# What Does an Acyl Carrier Protein Want from a Nanobody?

The surface in question is a run of exposed helix and loop on a small bacterial protein. Greasy side chains form its middle, many acidic ones surround them, and a lysine adds a rare positive charge. A binder here has to satisfy both oil and charge.

The target is acyl carrier protein from *Streptomyces*, which carries growing acyl chains while they are being built. The sequence may be one domain of it.

Target, acyl carrier protein: MYEKVKSLLTDVFKVPEDQITPESTLEMLGLDSLAAVEFALALEKDFGVEVSDDEVVELERLDKIVDLVESRVRAA

The binder is a nanobody, a single antibody domain that meets its target mainly through three loops, CDR1 to CDR3.

Starting nanobody: QVQLVESGGGLVQAGGSLRLSCAASGFPIDESLNAWYRQAPGKEREWVAAIIGSGGIIKYADSVKGRFTISRDNAKNTVYLQMNSLKPEDTAVYYCYVFDDNHYWGQGTQVTVSA

The predicted pose of the binder on its target:
Amino acid sequence: MYEKVKSLLTDVFKVPEDQITPESTLEMLGLDSLAAVEFALALEKDFGVEVSDDEVVELERLDKIVDLVESRVRAA
Amino acid sequence: QVQLVESGGGLVQAGGSLRLSCAASGFPIDESLNAWYRQAPGKEREWVAAIIGSGGIIKYADSVKGRFTISRDNAKNTVYLQMNSLKPEDTAVYYCYVFDDNHYWGQGTQVTVSA
């Protein structure tokens, strides 16, 4: 899951791959509040799970966001 | 081809109103994120207003809340920005933006608010 989400950040959001770590926050990757909404929308479309922008902002860290997405894919 | 065509910019006195339009072609915008950005001289491009997805969730930057209204006409595939109570600090190039797996930008329309 982490590698798929990392590819989303590099391919769609044009985040340099070398800036992406599991401990990265959206702010550290240069994504503003609207980019967080875009990221949540892309996660819903790509993985078929409900993820809100509020949840993405609250979690902050990429590893926690990936864990949320994984748990919801397994529950679906 | 996807195209975004902005219109409605111009010169207006402080306290005045303008309505921007962004006509999209090449794909339907009704399930996309639709937004207006602006870039003032010497500043970075900043997000102003967004309407998100088919449910039409609306978000505004704090600097424009209560003065600007974003709307979408799905039948015309067009996004609008109604700008009221304009201030000189609203002077910028306004860009239409659509996100639907890809990032699409218009060419921009100049809005100038004189004191």

Numbering is sequential along each chain, not an antibody scheme. On the target, V12, F13, L34, V37 and L41 supply much of the grease, E38, D46, E50 and D53 much of the acid, and K45 the lysine. Structures and verdicts alike are computed, and no experiment stands behind them.

At the start, the modelled nanobody has no settled place on the target, so its contacts can't be read. Each mutant below is compared with the working design, the best so far.

## 1. L33→F / Y97→S / D100→K / H103→Y

One swap is in CDR1 and three are in CDR3. L33 becomes aromatic, Y97 shrinks to a small polar residue, D100 flips from negative to positive, and H103 becomes tyrosine. None of the old residues has a readable contact. Would these swaps help or hurt the interaction with the target?

Hurt, by prediction. The mutant still has no dependable placement, so the contacts can't say why. The starting design stays.

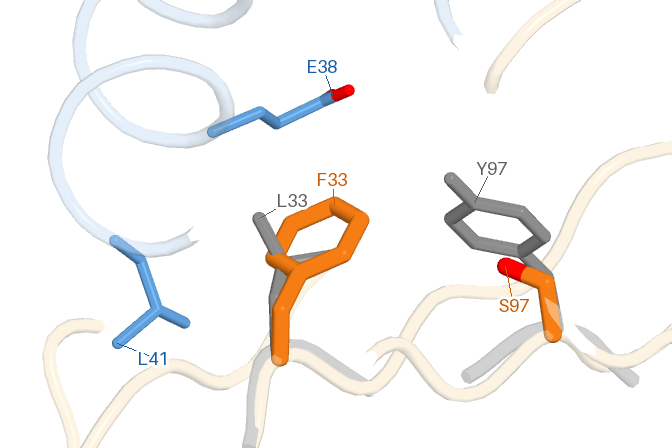
L33→F and Y97→S near the target's E38 and L41, with the old side chains gray, the new ones orange and the target's residues blue. The close-ups each come from a single predicted structure, whose polar contacts are dashed; the text counts only contacts that most of the models share.

## 2. F99→W / D101→I

Both swaps are in CDR3. F99 gives way to a larger aromatic, and the acidic D101 to a greasy isoleucine. The old contacts are still unreadable. Is binding impaired by the pair?

Yes, it is predicted to be weaker. Again no reliable placement emerges, and the structure offers no reason. The starting design remains the working design.

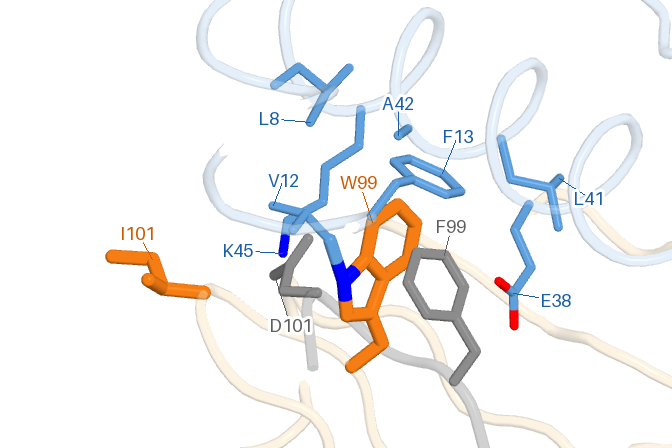
F99→W and D101→I near the target's L8, V12, F13, E38, L41, A42 and K45.

## 3. I52→Y / D101→Y

I52 in CDR2 and D101 in CDR3 both become tyrosine, a side chain that is aromatic but can also hydrogen-bond. Neither old residue has a contact that can be trusted. What is the verdict on the two tyrosines?

Beneficial, on the computed ranking, and the nanobody now settles onto the target. Y52 rests against the target's V37 and hydrogen-bonds to D53. Y101 lies against L8, V12, A42, K45 and D46, with a hydrogen bond to D46. Tyrosine probably suits a surface that mixes grease and acid, though the pair can't be split. This mutant becomes the working design.

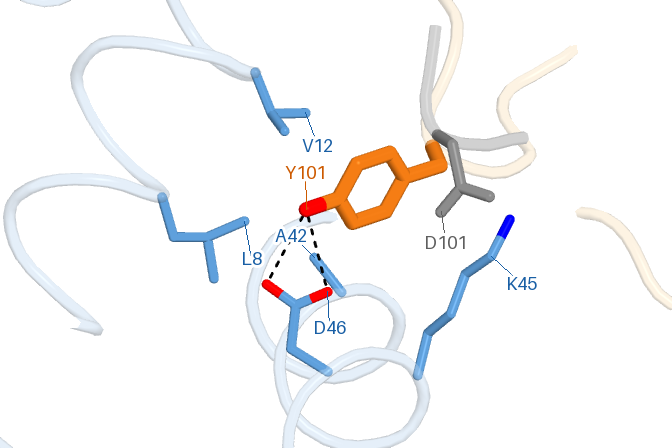
D101→Y near the target's L8, V12, A42, K45 and D46.

## 4. L33→I / Y97→K

L33 sits against the target's L34, V37 and E38, and Y97 stacks on E38 and hydrogen-bonds to it. The first swap merely reshapes a greasy side chain; the second trades an aromatic for a positive charge. Is predicted binding increased, decreased or unchanged?

Essentially unchanged, so the swaps are not carried forward. I33 keeps V37 and E38 and adds L41 but loses L34, while K97 forms a salt bridge with E38. Both replacements probably preserve the needed character: grease at 33, and a partner for the acid at 97.

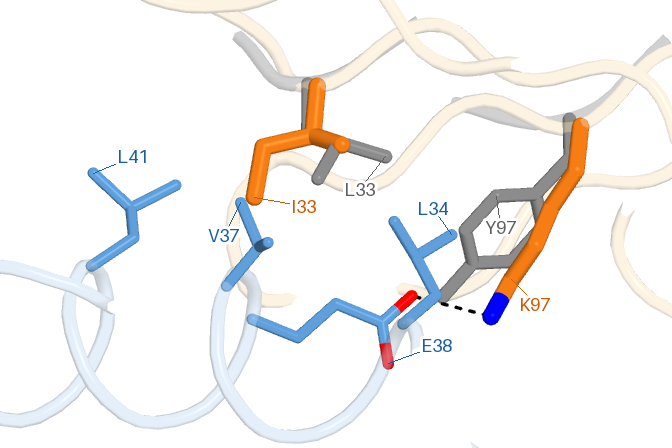
L33→I and Y97→K near the target's L34, V37, E38 and L41.

## 5. L33→F / F99→E

L33 is tried as phenylalanine again, now from its place on L34, V37 and E38. F99, which nestles among the target's V12, F13, E38 and L41, becomes a glutamate. Would this help or hurt the interaction?

Hurt, and badly, according to the prediction. The settled placement disappears. A negative charge in a greasy spot beside the target's own E38 is a likely culprit, but L33→F came along and may share the blame. The working design stands.

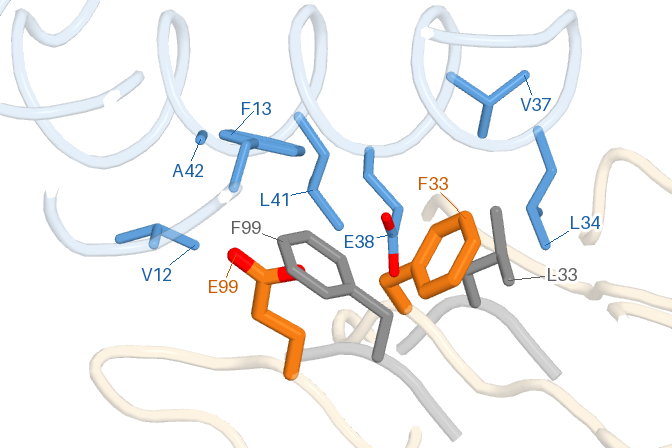
L33→F and F99→E near the target's V12, F13, L34, V37, E38, L41 and A42.

## 6. S54→K / Y101→G

S54 in CDR2 has no lasting contact. Y101 has its broad footing on L8, V12, A42, K45 and D46, and glycine removes that side chain altogether. Is binding impaired?

Not noticeably: the prediction is about level, and the working design is kept. K54 finds no lasting partner and G101 merely grazes V12. F99 now reaches A42, but the nanobody's Y37 and W47 lose hydrogen bonds to the target's D32 and S33. The contacts don't explain why so much can go at so little predicted cost.

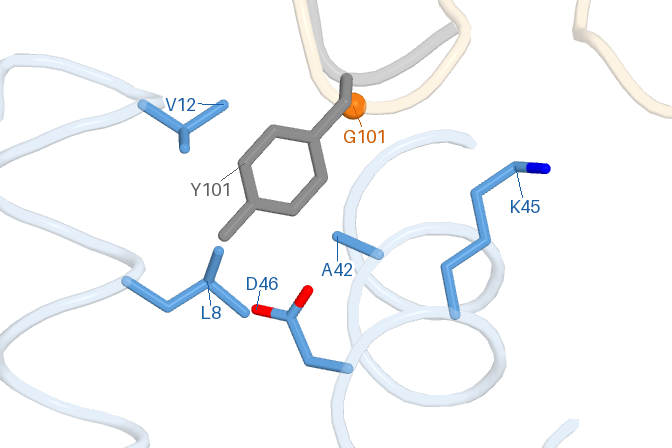
Y101→G near the target's L8, V12, A42, K45 and D46.

## 7. L33→F / Y52→I / D100→Y / Y101→I

Here L33 leaves its greasy seat, Y52 gives up V37 and its hydrogen bond to D53, D100 gives up a salt bridge with the target's K45, and Y101 gives up its wide patch around V12 and D46. What is the verdict on the four together?

Detrimental, by a large predicted margin, and the placement is lost. The swaps remove two tyrosines able to hydrogen-bond with acids and one charge that pairs with K45, which plausibly adds up. No single swap can be blamed. The working design doesn't change.

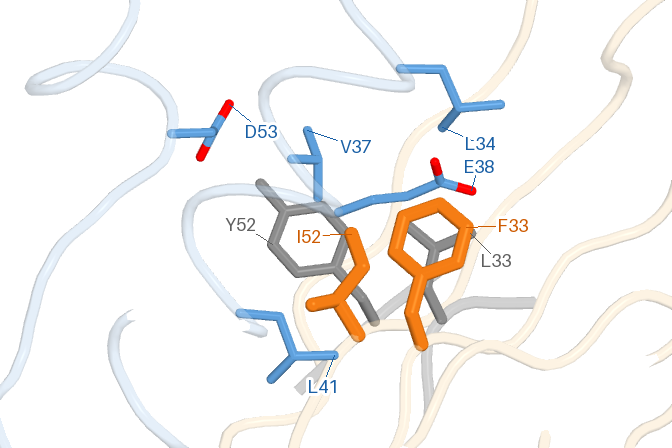
L33→F and Y52→I near the target's L34, V37, E38, L41 and D53.

## 8. A35→I / K59→Y

A35, at the end of CDR1, only brushes the target's L34, and isoleucine makes it bulkier. K59 in CDR2 lies along V37 and forms a salt bridge with D53; tyrosine has no positive charge to offer. Is predicted binding increased, decreased or unchanged?

Decreased, sharply. The mutant has no settled placement. Losing the positive charge opposite D53 is a reasonable suspect, but the bulk added at 35 can't be ruled out. Neither swap is kept.

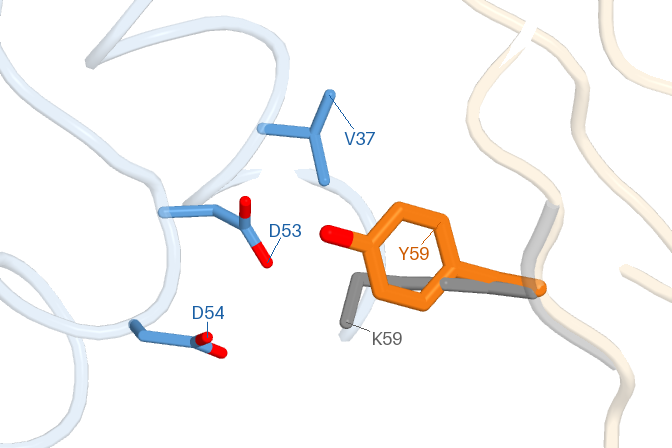
K59→Y near the target's V37, D53 and D54, with the mutant laid onto the earlier design's pose.

## 9. Y101→G / H103→Y

Y101 is stripped to glycine again, this time with a change at H103, which hydrogen-bonds to the backbone of the target's V12 and rests on F13. Would the pair help or hurt?

Hurt, the prediction says, though not drastically. G101 grazes V12 and K45, and Y103 makes only slight contact with V12 and K14. The backbone of D100 picks up a hydrogen bond to K45. Y101→G passed without clear cost beside S54→K, so the loss of H103's contacts may matter here, but that isn't isolated. The working design stays.

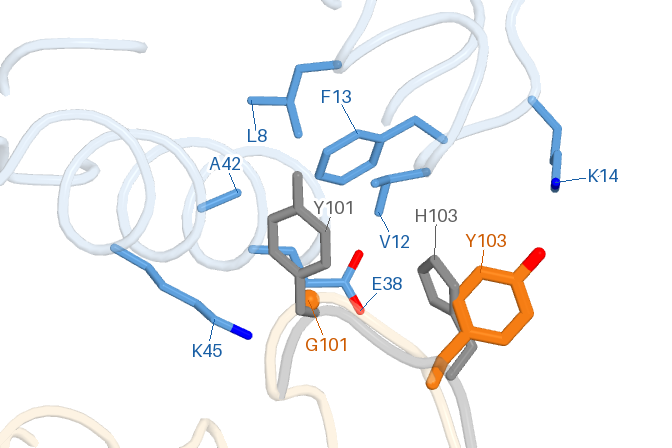
Y101→G and H103→Y near the target's L8, V12, F13, K14, E38, A42 and K45.

## 10. S32→T / Y101→G

S32 in CDR1 has no lasting contact, and threonine adds just a little bulk. Y101 again gives up its patch on L8, V12, A42, K45 and D46. Is binding impaired by this pair?

No, it is predicted to hold about level. T32 lightly meets the target's L41, G101 skims V12 and K45, F99 reaches A42, and D100's backbone hydrogen-bonds to K45. Those small gains may offset part of the loss. The mutant isn't adopted.

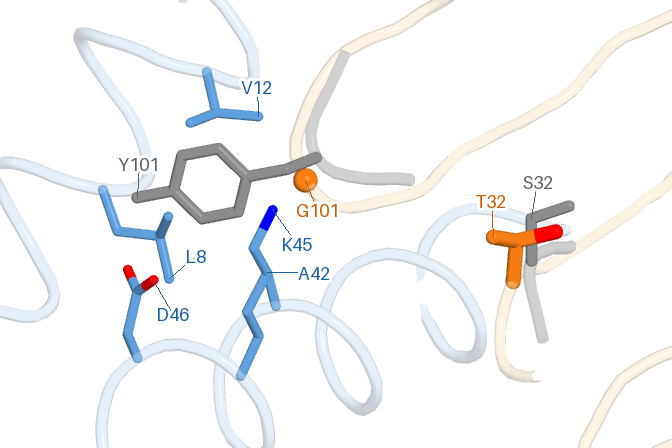
S32→T and Y101→G near the target's L8, V12, A42, K45 and D46.

## 11. L33→W / Y97→H

L33, on the target's L34, V37 and E38, becomes the bulkiest aromatic. Y97, stacked on E38 and hydrogen-bonded to it, becomes a smaller ring. What is the verdict?

Detrimental, and heavily so in the computed ranking, with no settled placement left. Tryptophan may be too large for the place leucine fills, but Y97→H changed at the same time. The working design is untouched.

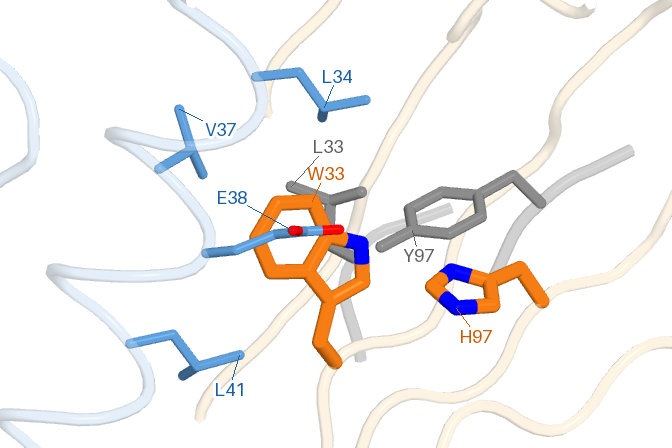
L33→W and Y97→H near the target's L34, V37, E38 and L41.

## 12. S32→T / G55→R / I57→R / H103→R

Three arginines arrive together. S32, G55 and I57 have no lasting contacts; H103 holds the backbone of V12 and rests on F13. Is predicted binding increased, decreased or unchanged?

Increased, and this mutant becomes the working design. R55 and R57 both form salt bridges with the target's E50. R103 keeps the hydrogen bond to V12's backbone and adds a salt bridge with E38, while T32 touches L41 lightly. Positive charge facing acid is the likely gain, shared among swaps that can't be ranked.

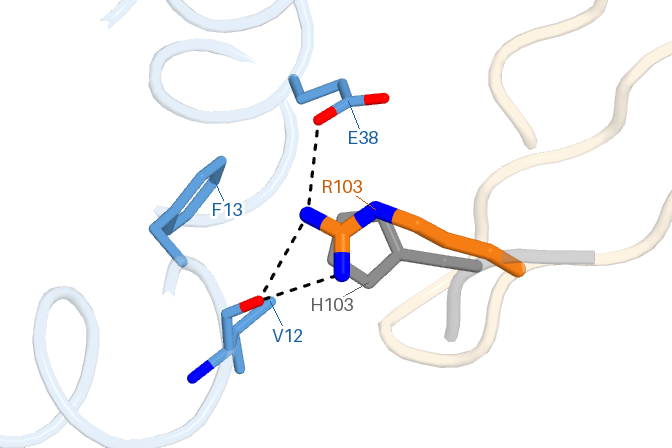
H103→R near the target's V12, F13 and E38.

## 13. A50→V / G56→S

Both swaps are in CDR2. A50 only skims the target's L34, and G56 has no lasting contact. Valine adds grease; serine adds a small polar group. Would they help or hurt?

Help, by prediction, and both are carried forward. V50 now sits firmly against L34, although W47 gives up its own contact there. S56 still finds no lasting partner. The fuller greasy contact at 50 is the likelier reason, though the swaps weren't separated.

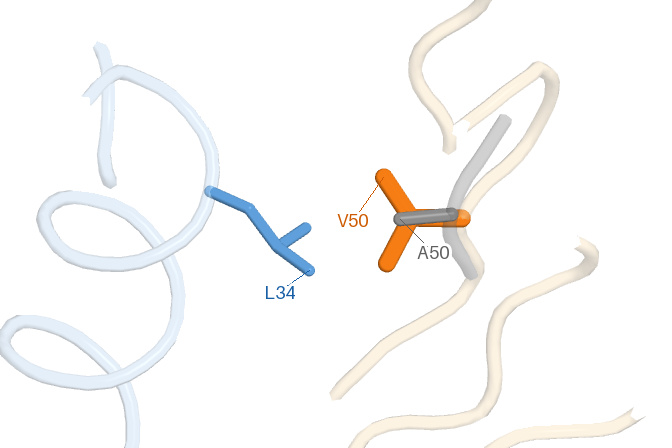
A50→V near the target's L34.

## 14. D30→A / E31→G

These CDR1 neighbors both lose acidic side chains. D30 has no lasting contact, and E31 hydrogen-bonds to the target's K45 through its backbone. Is binding impaired?

No, it's preserved at about the same predicted level. A30 stays uninvolved, and G31 grazes L41 and K45 without the hydrogen bond. That bond never used E31's side chain, which may be why losing the side chain costs little. The working design remains in place.

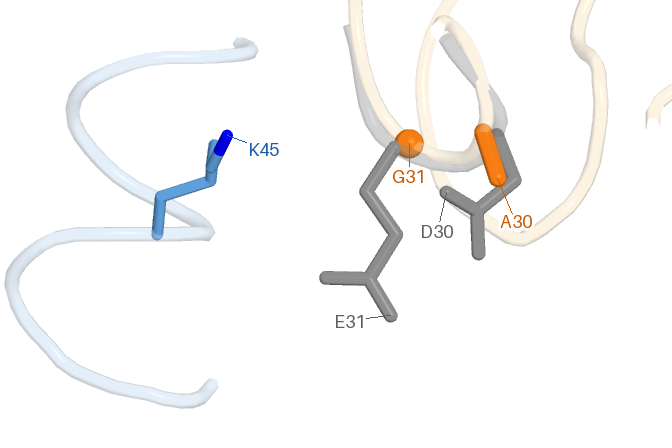
D30→A and E31→G near the target's K45.

## 15. E31→D / S54→P / R55→G / Y101→G

E31 has its backbone bond to K45, S54 grazes E44, and R55 pairs with E50. Y101 has its broad patch, plus hydrogen bonds to D46 and to the backbone of A42. What is the verdict on changing all four?

Detrimental, with a large predicted drop. D31, P54 and G55 have no lasting contact, and G101 only skims V12 and K45. R57 gains a salt bridge with D53, evidently not enough. Losing R55's charge opposite E50 along with Y101's side chain plausibly hurts, but the shares are unknown. The working design holds.

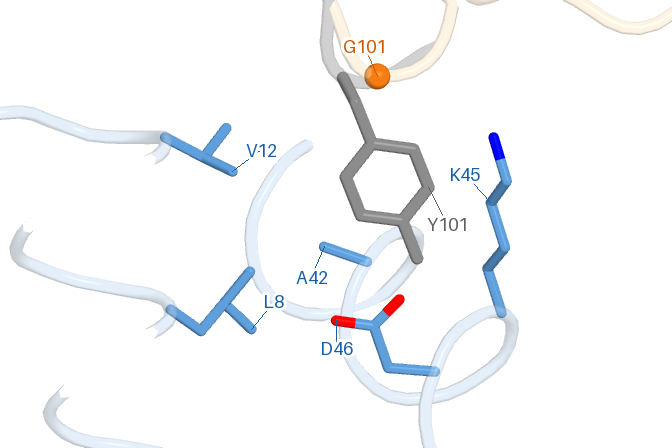
Y101→G near the target's L8, V12, A42, K45 and D46.

## 16. Y52→L / R57→N / Y97→W / F99→Y

Y52 touches V37, L41 and D53 and hydrogen-bonds to D53. R57 pairs with E50, Y97 meets L34 and E38, and F99 fills the space by V12, E38 and L41. Is predicted binding increased, decreased or unchanged?

Decreased, by a wide margin, and the nanobody shifts to a different pose. L52 lies on E44, N57 barely reaches E44, and W97 keeps a hydrogen bond to E38. Y99 moves to V12, A42, K45 and D46. Leucine can't replace Y52's hydrogen bonds and asparagine lacks R57's charge, which may help explain the shift. None of the four is kept.

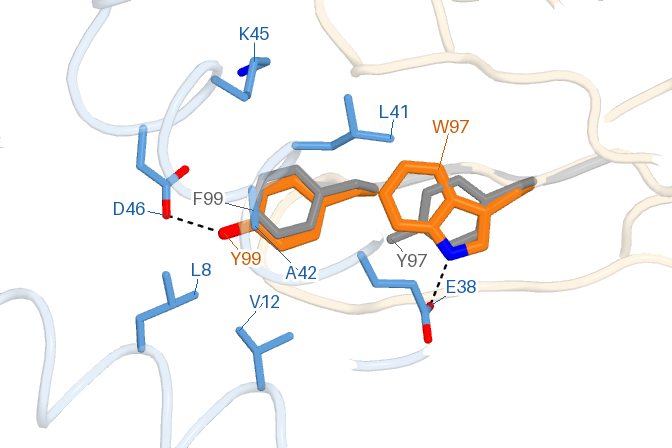
Y97→W and F99→Y near the target's L8, V12, E38, L41, A42, K45 and D46, with the old binder laid onto the new pose.

## 17. G53→H / Y101→S

G53 in CDR2 lightly touches the target's L41 and E44, and histidine adds a ring there. Y101 shrinks to serine, which is polar but small. Would this help or hurt?

Hurt, severely, by prediction. H53 touches the same two residues no more firmly, and S101 only skims V12 and K45. R57 gains salt bridges with D53 and D54 yet loses its contact with S52. Serine is probably too small to cover Y101's patch, but G53→H isn't cleared. The working design is unchanged.

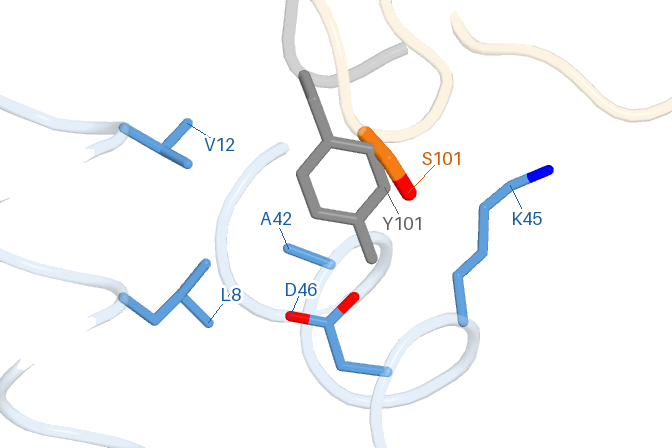
Y101→S near the target's L8, V12, A42, K45 and D46.

## The design that comes out on top

The best design overall is the mutant from trial 13, which also carries the swaps of trials 3 and 12. It is predicted to be far better than the start, with a confidently modelled interface.

Final nanobody: QVQLVESGGGLVQAGGSLRLSCAASGFPIDETLNAWYRQAPGKEREWVAVIYGSRSRIKYADSVKGRFTISRDNAKNTVYLQMNSLKPEDTAVYYCYVFDYNRYWGQGTQVTVSA

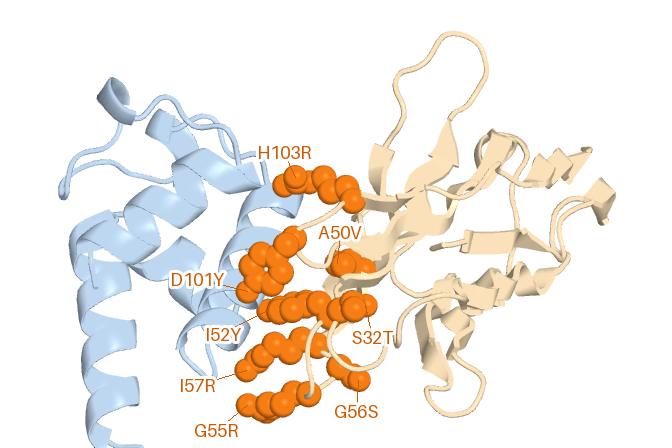
The whole final complex, with the target pale blue, the binder pale orange, and the side chains that differ from the start as orange spheres.

## What this target wants from a binder

The predictions favor a greasy core ringed by matched charges. In the core, L33, V50 and F99 cover the target's L34, V37, V12 and L41. Position 33 tolerates isoleucine, while every mutant with an aromatic there ranks worse. Position 99 favors phenylalanine: mutants with tryptophan, tyrosine or glutamate all lose, though never tested alone.

Around the core, the predictions favor positive charge facing acid: R55 and R57 toward E50, K59 toward D53 and D54, and R103 toward E38. D100 does the reverse, pairing with K45.

Tyrosine suits the mixed spots. Y52 serves V37, L41 and D53, and mutants that return it to a purely greasy residue fall far behind. Y97 answers E38; lysine is tolerated there, but mutants with serine, histidine or tryptophan rank worse. Y101 has the widest contact, yet its value is less certain: glycine there was twice nearly neutral before the arginines arrived, and mutants lacking Y101 dropped sharply afterward, always with other swaps present.

What to avoid, on these predictions, is acid in the greasy core, large aromatics at 33, and the loss of positive charge opposite E50 or D53. Contacts alone are an imperfect guide, and whether any of these designs binds is still unknown.